Changing a minibinder against Cmr5

The target was the CRISPR type III-B/RAMP module-associated protein Cmr5.

Target sequence: MSEGTLYGWAFFTGKKILEELEDMYRDEKKVKKKMETILLNLRSEQLPDRFRRTLVDTIIEIMPEISLKSEIKEERPWRIEEFYRYSAAILAGFFDSLDAWKKEKEKAKNVKQEVKTENA

Starting binder sequence: SKREKLLRKLIEQFNEYLADADPESAKKAKRVFKKIESNKATEKELDRLIESNPRLGGILLFKYLIMKPD

In silico complex, binder last:
Amino acid sequence: MSEGTLYGWAFFTGKKILEELEDMYRDEKKVKKKMETILLNLRSEQLPDRFRRTLVDTIIEIMPEISLKSEIKEERPWRIEEFYRYSAAILAGFFDSLDAWKKEKEKAKNVKQEVKTENA
Amino acid sequence: SKREKLLRKLIEQFNEYLADADPESAKKAKRVFKKIESNKATEKELDRLIESNPRLGGILLFKYLIMKPD
């Protein structure tokens, strides 16, 4: 139940992060790389739990545009079992937002190619 | 520009956390902030800040991750 809500929040939050990175850098390769770096830091089991917990908490605090249920926020710091499940759902949401963003960019590229061909 | 909401949010949150921080953590955080801007910050410095002040450390970790060179 809570995993589905966190997945949805992470999907739309990840899209917002990507939009804001685009505004910062105006370079699709750089935006992709920055989002991948965030994902690696959320995913890495080689990093201390405090790294991943702190990064998750920071994203929740700075990206309030998409409401996260207050009961999920009030549970923090999450117990280790919940942290594992919740961070996995968040990772899945962010990964899928990056994947969707990449597909949108590929489609936009294909439309531009078709327009060029028709005008030639 | 007005479209850099993420940077404004990071700076706003950073200043809020600074106001609540102990003087030593605040001093460290200001130093790390400048190092991120000049591309001289290290993950060790961030980890030590996270240990002493997770809120300041987390804000600066996120800033570091989005700003460090590829």
């Amino acid at each position: 139940m809570s995993e589905g809500t966190l997945y949805g929040w992470a999907f739309f939050t990840g899209k917002k992060i990507l939009e804001e990175l685009e505004d910062m850098y105006r370079d699709e390769k750089k935006v992709k790389k920055k989002m991948e770096t965030i994902l690696l830091n959320l995913r890495s089991e080689q990093l201390p739990d405090r790294f991943r917990r702190t990064l998750v908490d920071t994203i929740i605090e700075i990206m309030p545009e998409i409401s996260l249920k207050s009961e999920i926020k009030e549970e923090r710091p999450w117990r280790i079992e919940e942290f594992y499940r919740y961070s996995a759902a968040i990772l899945a949401g962010f990964f899928d937002s990056l994947d969707a963003w990449k597909k949108e960019k590929e489609k936009a590229k294909n439309v531009k190619q078709e327009v060029k061909t028709e005008n030639a | 520009s007005k479209r850099e909401k993420l940077l404004r949010k990071l700076i706003e949150q950073f200043n809020e956390y600074l106001a609540d921080a102990d003087p030593e953590s605040a001093k460290k955080a200001k130093r790390v902030f400048k190092k991120i801007e000049s591309n001289k910050a290290t993950e060790k410095e961030l980890d030590r800040l996270i240990e002493s002040n997770p809120r300041l450390g987390g804000i600066l970790l996120f800033k570091y991750l989005i700003m460090k060179p590829d």

All structures and shifts in binding described here were predicted by computer, not measured.

1. The first change, K40→E, reversed the charge of a binder loop residue that had no steady contact with the target. The modelled interaction got weaker, and the starting design remained the baseline. The glutamate found no partner either, while binder I66 gained a backbone hydrogen bond to target K34. These contacts did not explain the loss.

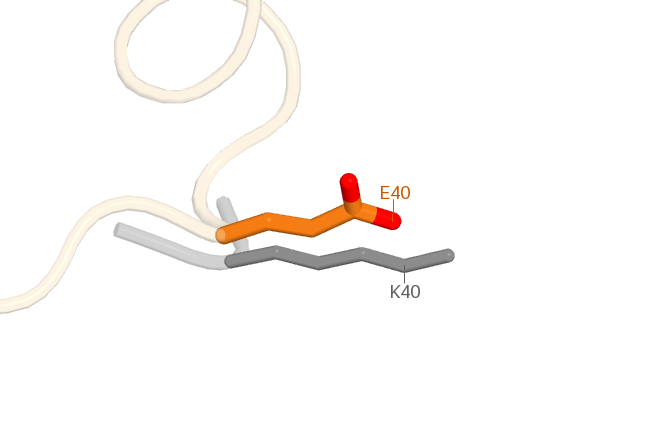
Binder K40→E, with the old side chain gray and the new one orange; target residues, blue in close-ups, are too distant to appear here. In every panel, a dashed line is a polar contact in that particular model; the text follows the consensus of the predictions, so the two can differ.

2. E51→L replaced a helix 3 glutamate that lay against target R50 and formed a salt bridge with it. The change was computed to be strongly unfavorable. Leucine still touched the arginine but could not pair with its charge, suggesting that the salt bridge was the valuable part of this contact. Binder I66 also lost contact with target M24.

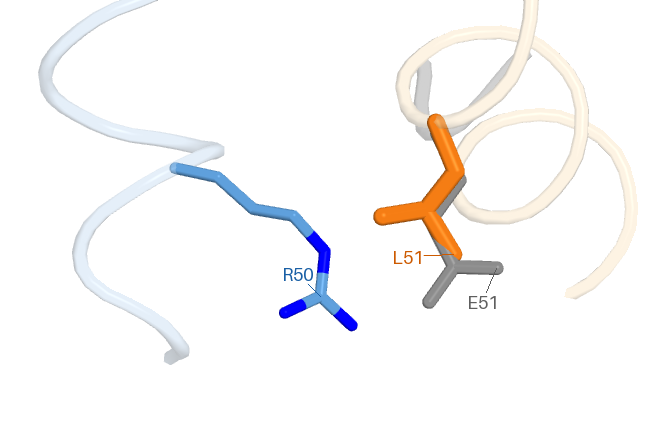
E51→L beside target R50.

3. K5→V, I50→K and F62→D came together. Binder K5 had grazed target E20, I50 had rested on target R50, F51 and T54, and F62 had sat among target I38, L55, I59 and I62. The modelled interaction became much weaker, and the binder could not be placed reliably. Burying charges against a largely nonpolar surface was a likely cause, though no single change could be blamed.

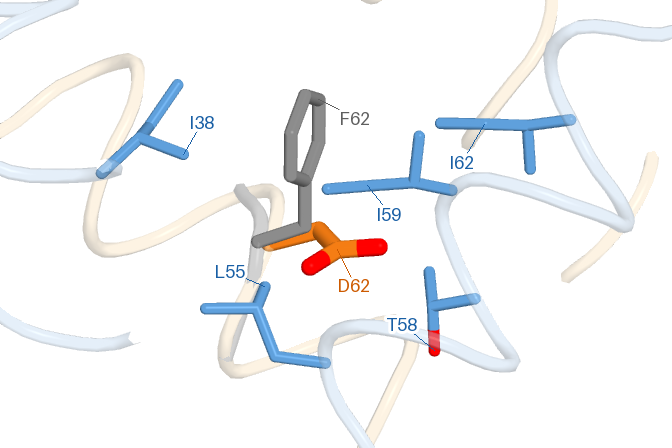
F62→D laid onto the earlier pose, with target I38, L55, T58, I59 and I62.

4. This variant combined L10→F, E43→I and L61→Y. Binder L10, in helix 1, had contacted target I62. Target F51 had met binder E43 lightly and L61, in helix 4, more fully. The modelled interaction got stronger, and all three changes entered the baseline. The phenylalanine stayed on target I62, the isoleucine packed against target L47 and F51, and the tyrosine touched target F51 and L55 while hydrogen-bonding to N41. Fuller coverage of this hydrophobic patch probably helped, but the contributions were not separated.

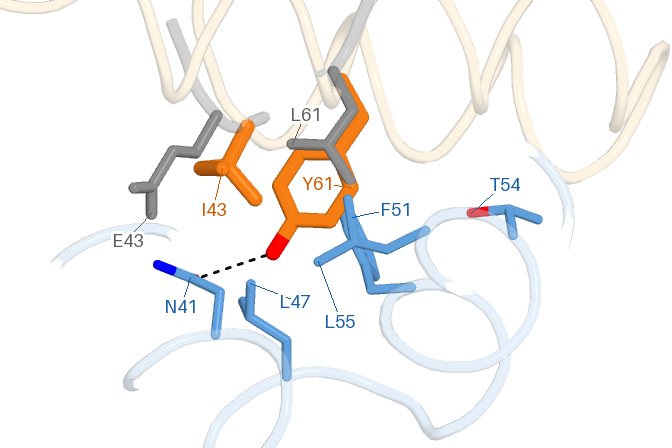
L61→Y and E43→I with target N41, L47, F51, T54 and L55.

5. F10→Y added a hydroxyl to the ring resting on target I62. This was computed to be unfavorable. The tyrosine only brushed that isoleucine, and binder I59 lost contact with it. A polar group may have fitted poorly into this nonpolar packing.

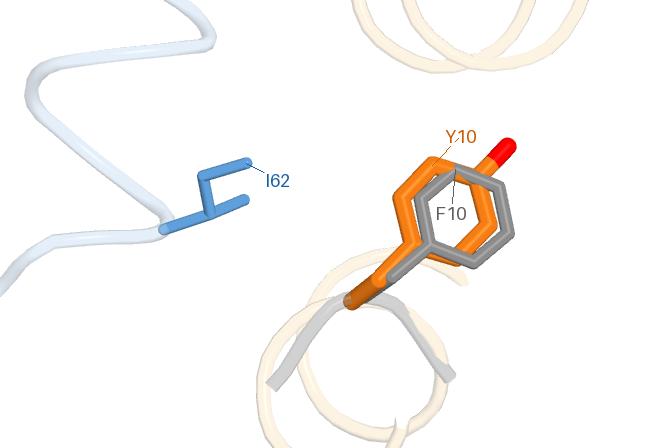
F10→Y near target I62.

6. Q13→K replaced a helix 1 glutamine that only just reached target E61. The change was computed to be favorable and joined the baseline. Lysine lay against the glutamate and formed a salt bridge with it. Its length and positive charge apparently turned a marginal contact into a useful one.

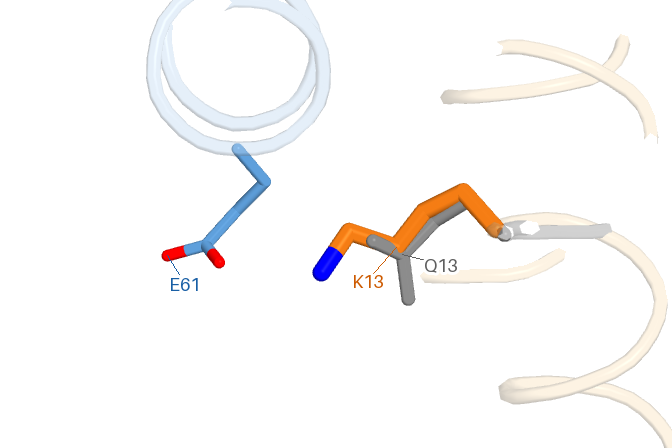
Q13→K beside target E61.

7. E51→I, F62→M and D70→Y were made at once. Binder E51 had paired with target R50, F62 had occupied the hydrophobic patch, and D70 had skimmed target K30, K33 and K34. A much weaker modelled interaction resulted. Isoleucine touched target R50 without a salt bridge, methionine kept most of the patch but missed target I38, and tyrosine leaned on target K33. The missing bridge echoed variant 2, although reduced packing may also have mattered.

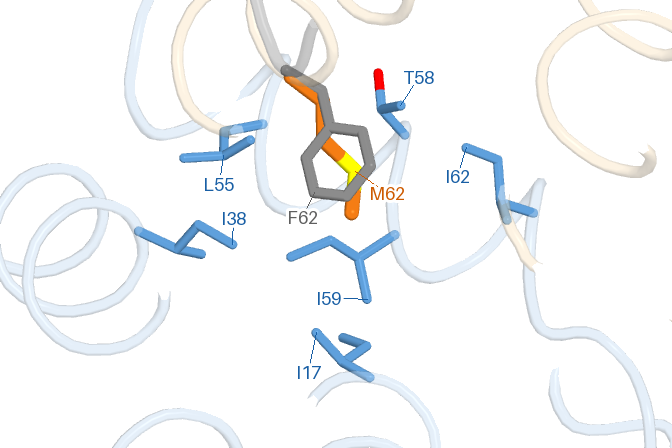
F62→M among target I17, I38, L55, T58, I59 and I62.

8. Next came R3→G, K5→L and F62→K. Binder R3 had touched target D23, K5 had sat near the like charge of target K16, and F62 had nestled among nonpolar target side chains. The set was computed to be highly unfavorable, with no dependable binding arrangement. Lysine was probably costly to bury, and glycine may have loosened helix 1.

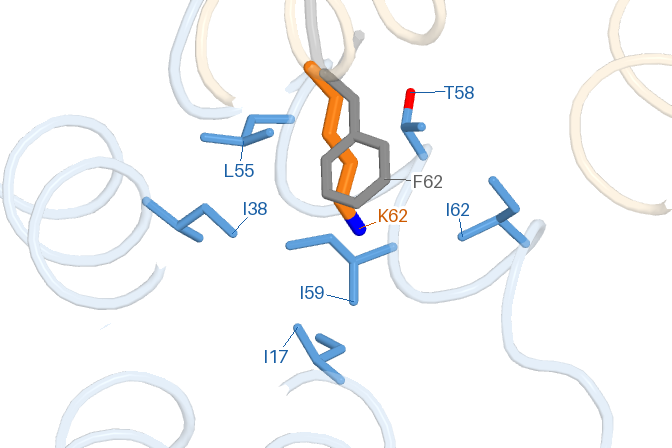
F62→K laid onto the earlier pose, with target I17, I38, L55, T58, I59 and I62.

9. G58→R altered a helix 4 glycine whose backbone hydrogen-bonded to target T54 and T58. The modelled interaction got far weaker, and the binder's position became uncertain. The helix likely approached the target too closely here to leave room for a long side chain.

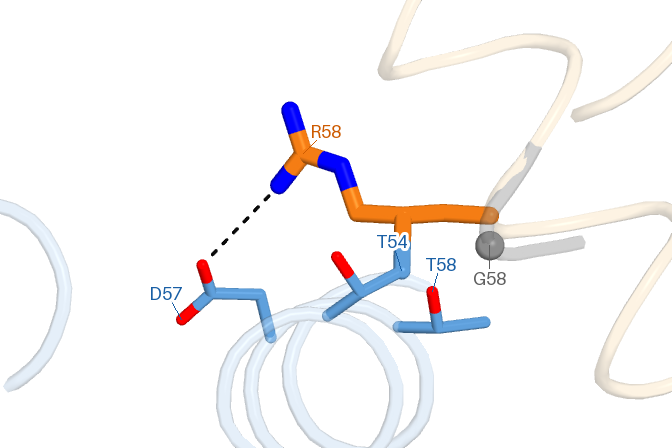
G58→R with target T54, D57 and T58.

10. K2→N, I43→R and E51→A were combined. Binder K2 had contacted target D23, I43 had covered target L47 and F51, and E51 had bridged to target R50. Together they were computed to be very unfavorable. Asparagine and alanine made no steady contacts, arginine retained only target L47, and backbone hydrogen bonds to target T54 disappeared. Losing the salt bridge plausibly contributed again, alongside the thinner packing.

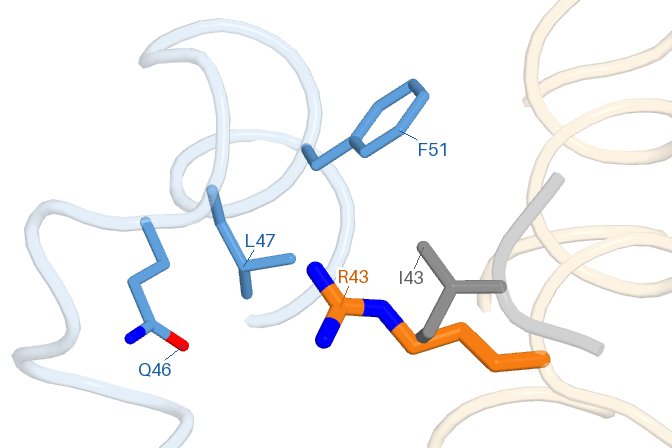
I43→R with target Q46, L47 and F51.

11. This variant carried K9→A, K13→E and V32→I. Binder K9 had formed salt bridges with target E20 and E65 and touched I62, K13 had paired with target E61, and V32 had no steady partner. The modelled interaction weakened sharply, leaving no trustworthy pose. Removing one positive charge and reversing another probably spoiled the match between helix 1 and these glutamates.

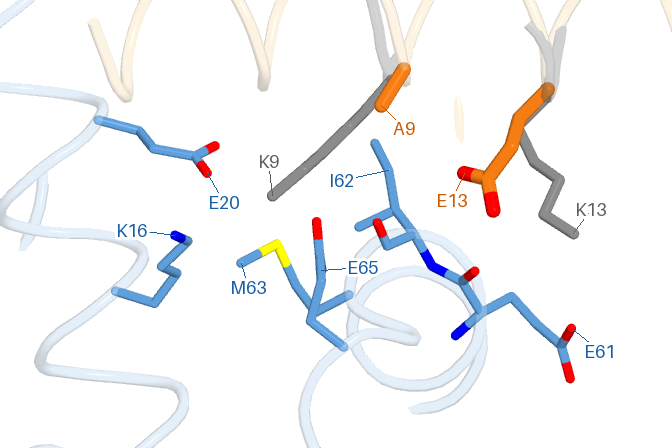
K9→A and K13→E laid onto the earlier pose, with target K16, E20, E61, I62, M63 and E65.

12. F10→W, M67→R and D70→E altered residues with only glancing contacts in the baseline: F10 with target I62, M67 with target Y25 and K34, and D70 with target K30, K33 and K34. The combination was computed to be unfavorable. Tryptophan and arginine remained marginal, and glutamate had no steady partner. Binder K9 lost both salt bridges, so the cost may have been indirect.

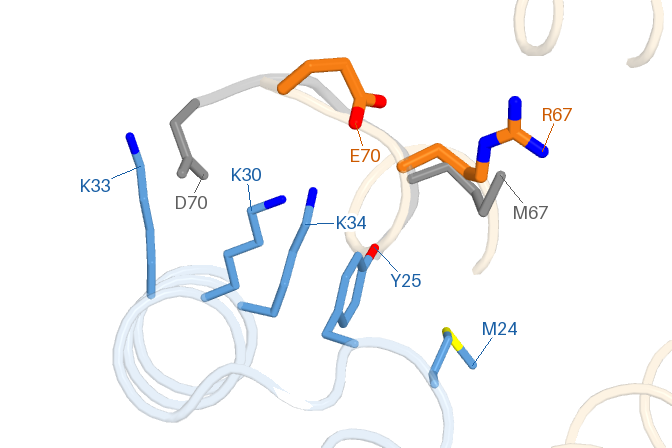
M67→R and D70→E with target M24, Y25, K30, K33 and K34.

13. Y61→H exchanged the tyrosine that hydrogen-bonded to target N41 and pressed against N41, F51 and L55. The modelled interaction came out weaker. Histidine kept the hydrogen bond but packed only against target F51, suggesting that the larger, more hydrophobic ring supplied something the bond alone could not.

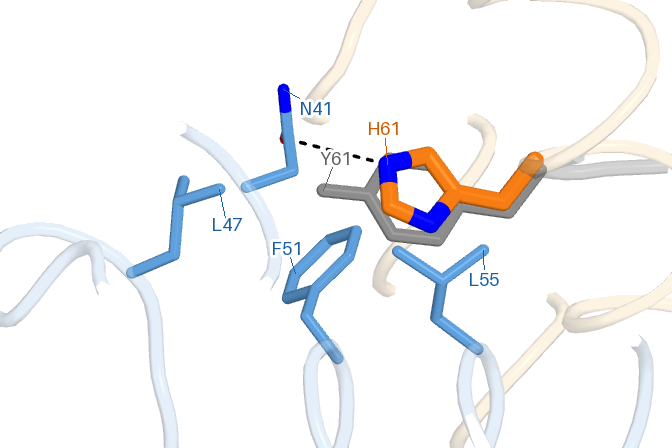
Y61→H with target N41, L47, F51 and L55.

14. F62→N changed only the ring seated among target I38, L55, T58, I59 and I62. It was computed to be strongly unfavorable, and no reliable complex emerged. Even an uncharged polar residue was poorly tolerated, which pointed to a need for hydrophobic bulk, consistent with variants 3 and 8.

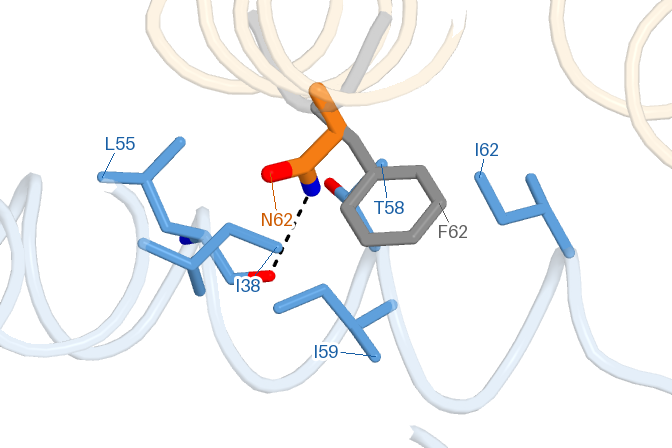
F62→N among target I38, L55, T58, I59 and I62.

15. L65→E replaced a helix 4 leucine lying against target T37, N41 and L55. The modelled interaction became far weaker, and the binder's placement was unresolved. One turn from binder F62, this position probably belonged to the same buried face, where a carboxylate would shed water without adequate compensation.

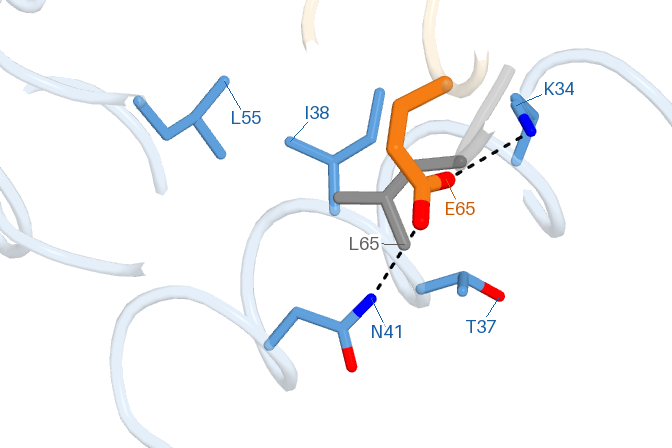
L65→E with target K34, T37, I38, N41 and L55.

16. K2→R, K9→H and M67→F were tried together. Binder K2 had touched target D23, K9 had bridged target E20 and E65, and M67 had brushed target Y25 and K34. The result was a weaker modelled interaction. Arginine had no steady contact, and phenylalanine reached target M24. Histidine touched target I62 and P64 and hydrogen-bonded to the I62 backbone. These gains apparently did not offset the lost salt bridges and other contacts.

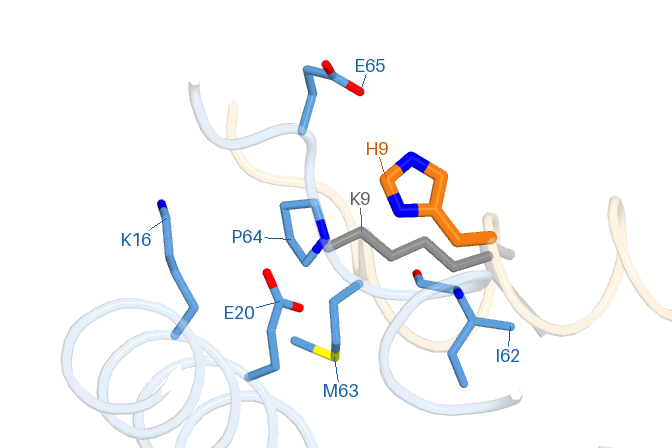
K9→H with target K16, E20, I62, M63, P64 and E65.

17. I43→Y put an aromatic ring where isoleucine had covered target L47 and F51. The modelled interaction was essentially unchanged, so the baseline kept isoleucine. Tyrosine preserved both contacts and added a hydrogen bond to target N41. That bond may have merely replaced one with water, bringing little net gain.

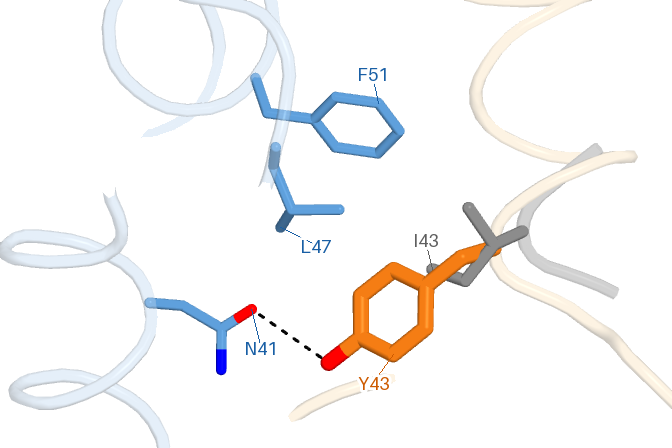
I43→Y with target N41, L47 and F51.

18. K9→M substituted an uncharged chain of similar length for the lysine that paired with target E20 and E65 and touched I62. This was computed to be very unfavorable. Methionine lay against target I62, M63 and P64, but the salt bridges were gone, as were the binder's backbone hydrogen bonds to target T54. Charge seemed to matter more here than added packing.

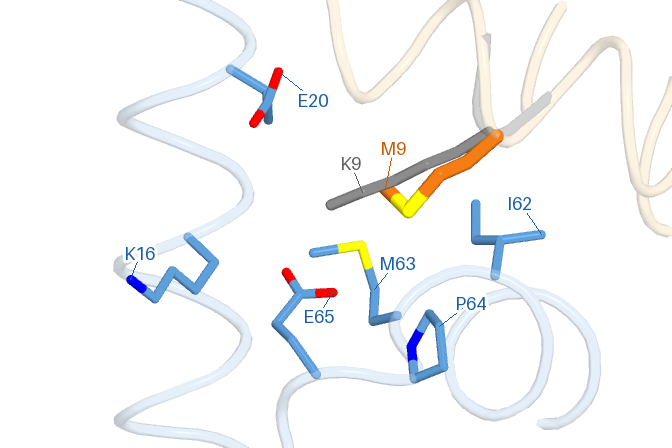
K9→M with target K16, E20, I62, M63, P64 and E65.

The best design was variant 6, carrying L10→F, Q13→K, E43→I and L61→Y. Its interface was predicted with confidence, and its modelled interaction was much stronger than that of the starting design.

Final binder sequence: SKREKLLRKFIEKFNEYLADADPESAKKAKRVFKKIESNKATIKELDRLIESNPRLGGILYFKYLIMKPD

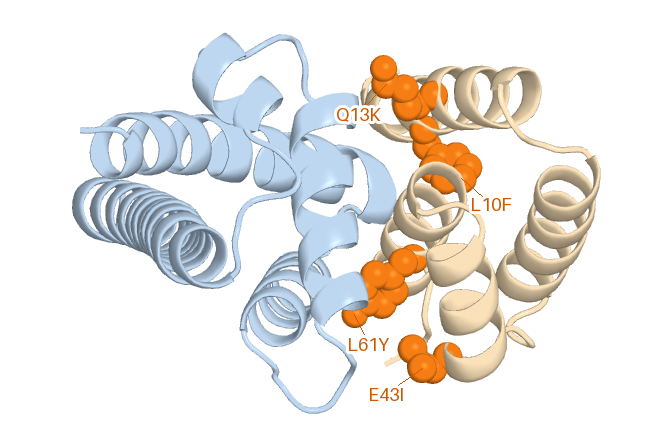
The final complex, with the target pale blue, the binder pale orange and the side chains that differ from the start as orange spheres.

For this target, the predictions favored a hydrophobic center flanked by matched charges. On binder helix 4, that meant a large nonpolar F62, a leucine at 65, a tyrosine at 61 offering both packing and a hydrogen bond, and a glycine at 58 where the backbone met the target. At binder position 43, isoleucine and tyrosine served about equally against target L47 and F51, while position 10 preferred phenylalanine to tyrosine.

Around that center, the predictions favored salt bridges from binder K9 to target E20 and E65, from binder K13 to target E61, and from binder E51 to target R50. They disfavored polar or charged residues at binder position 62, glutamate at 65, bulk at 58, and trading a salt bridge for nonpolar contact.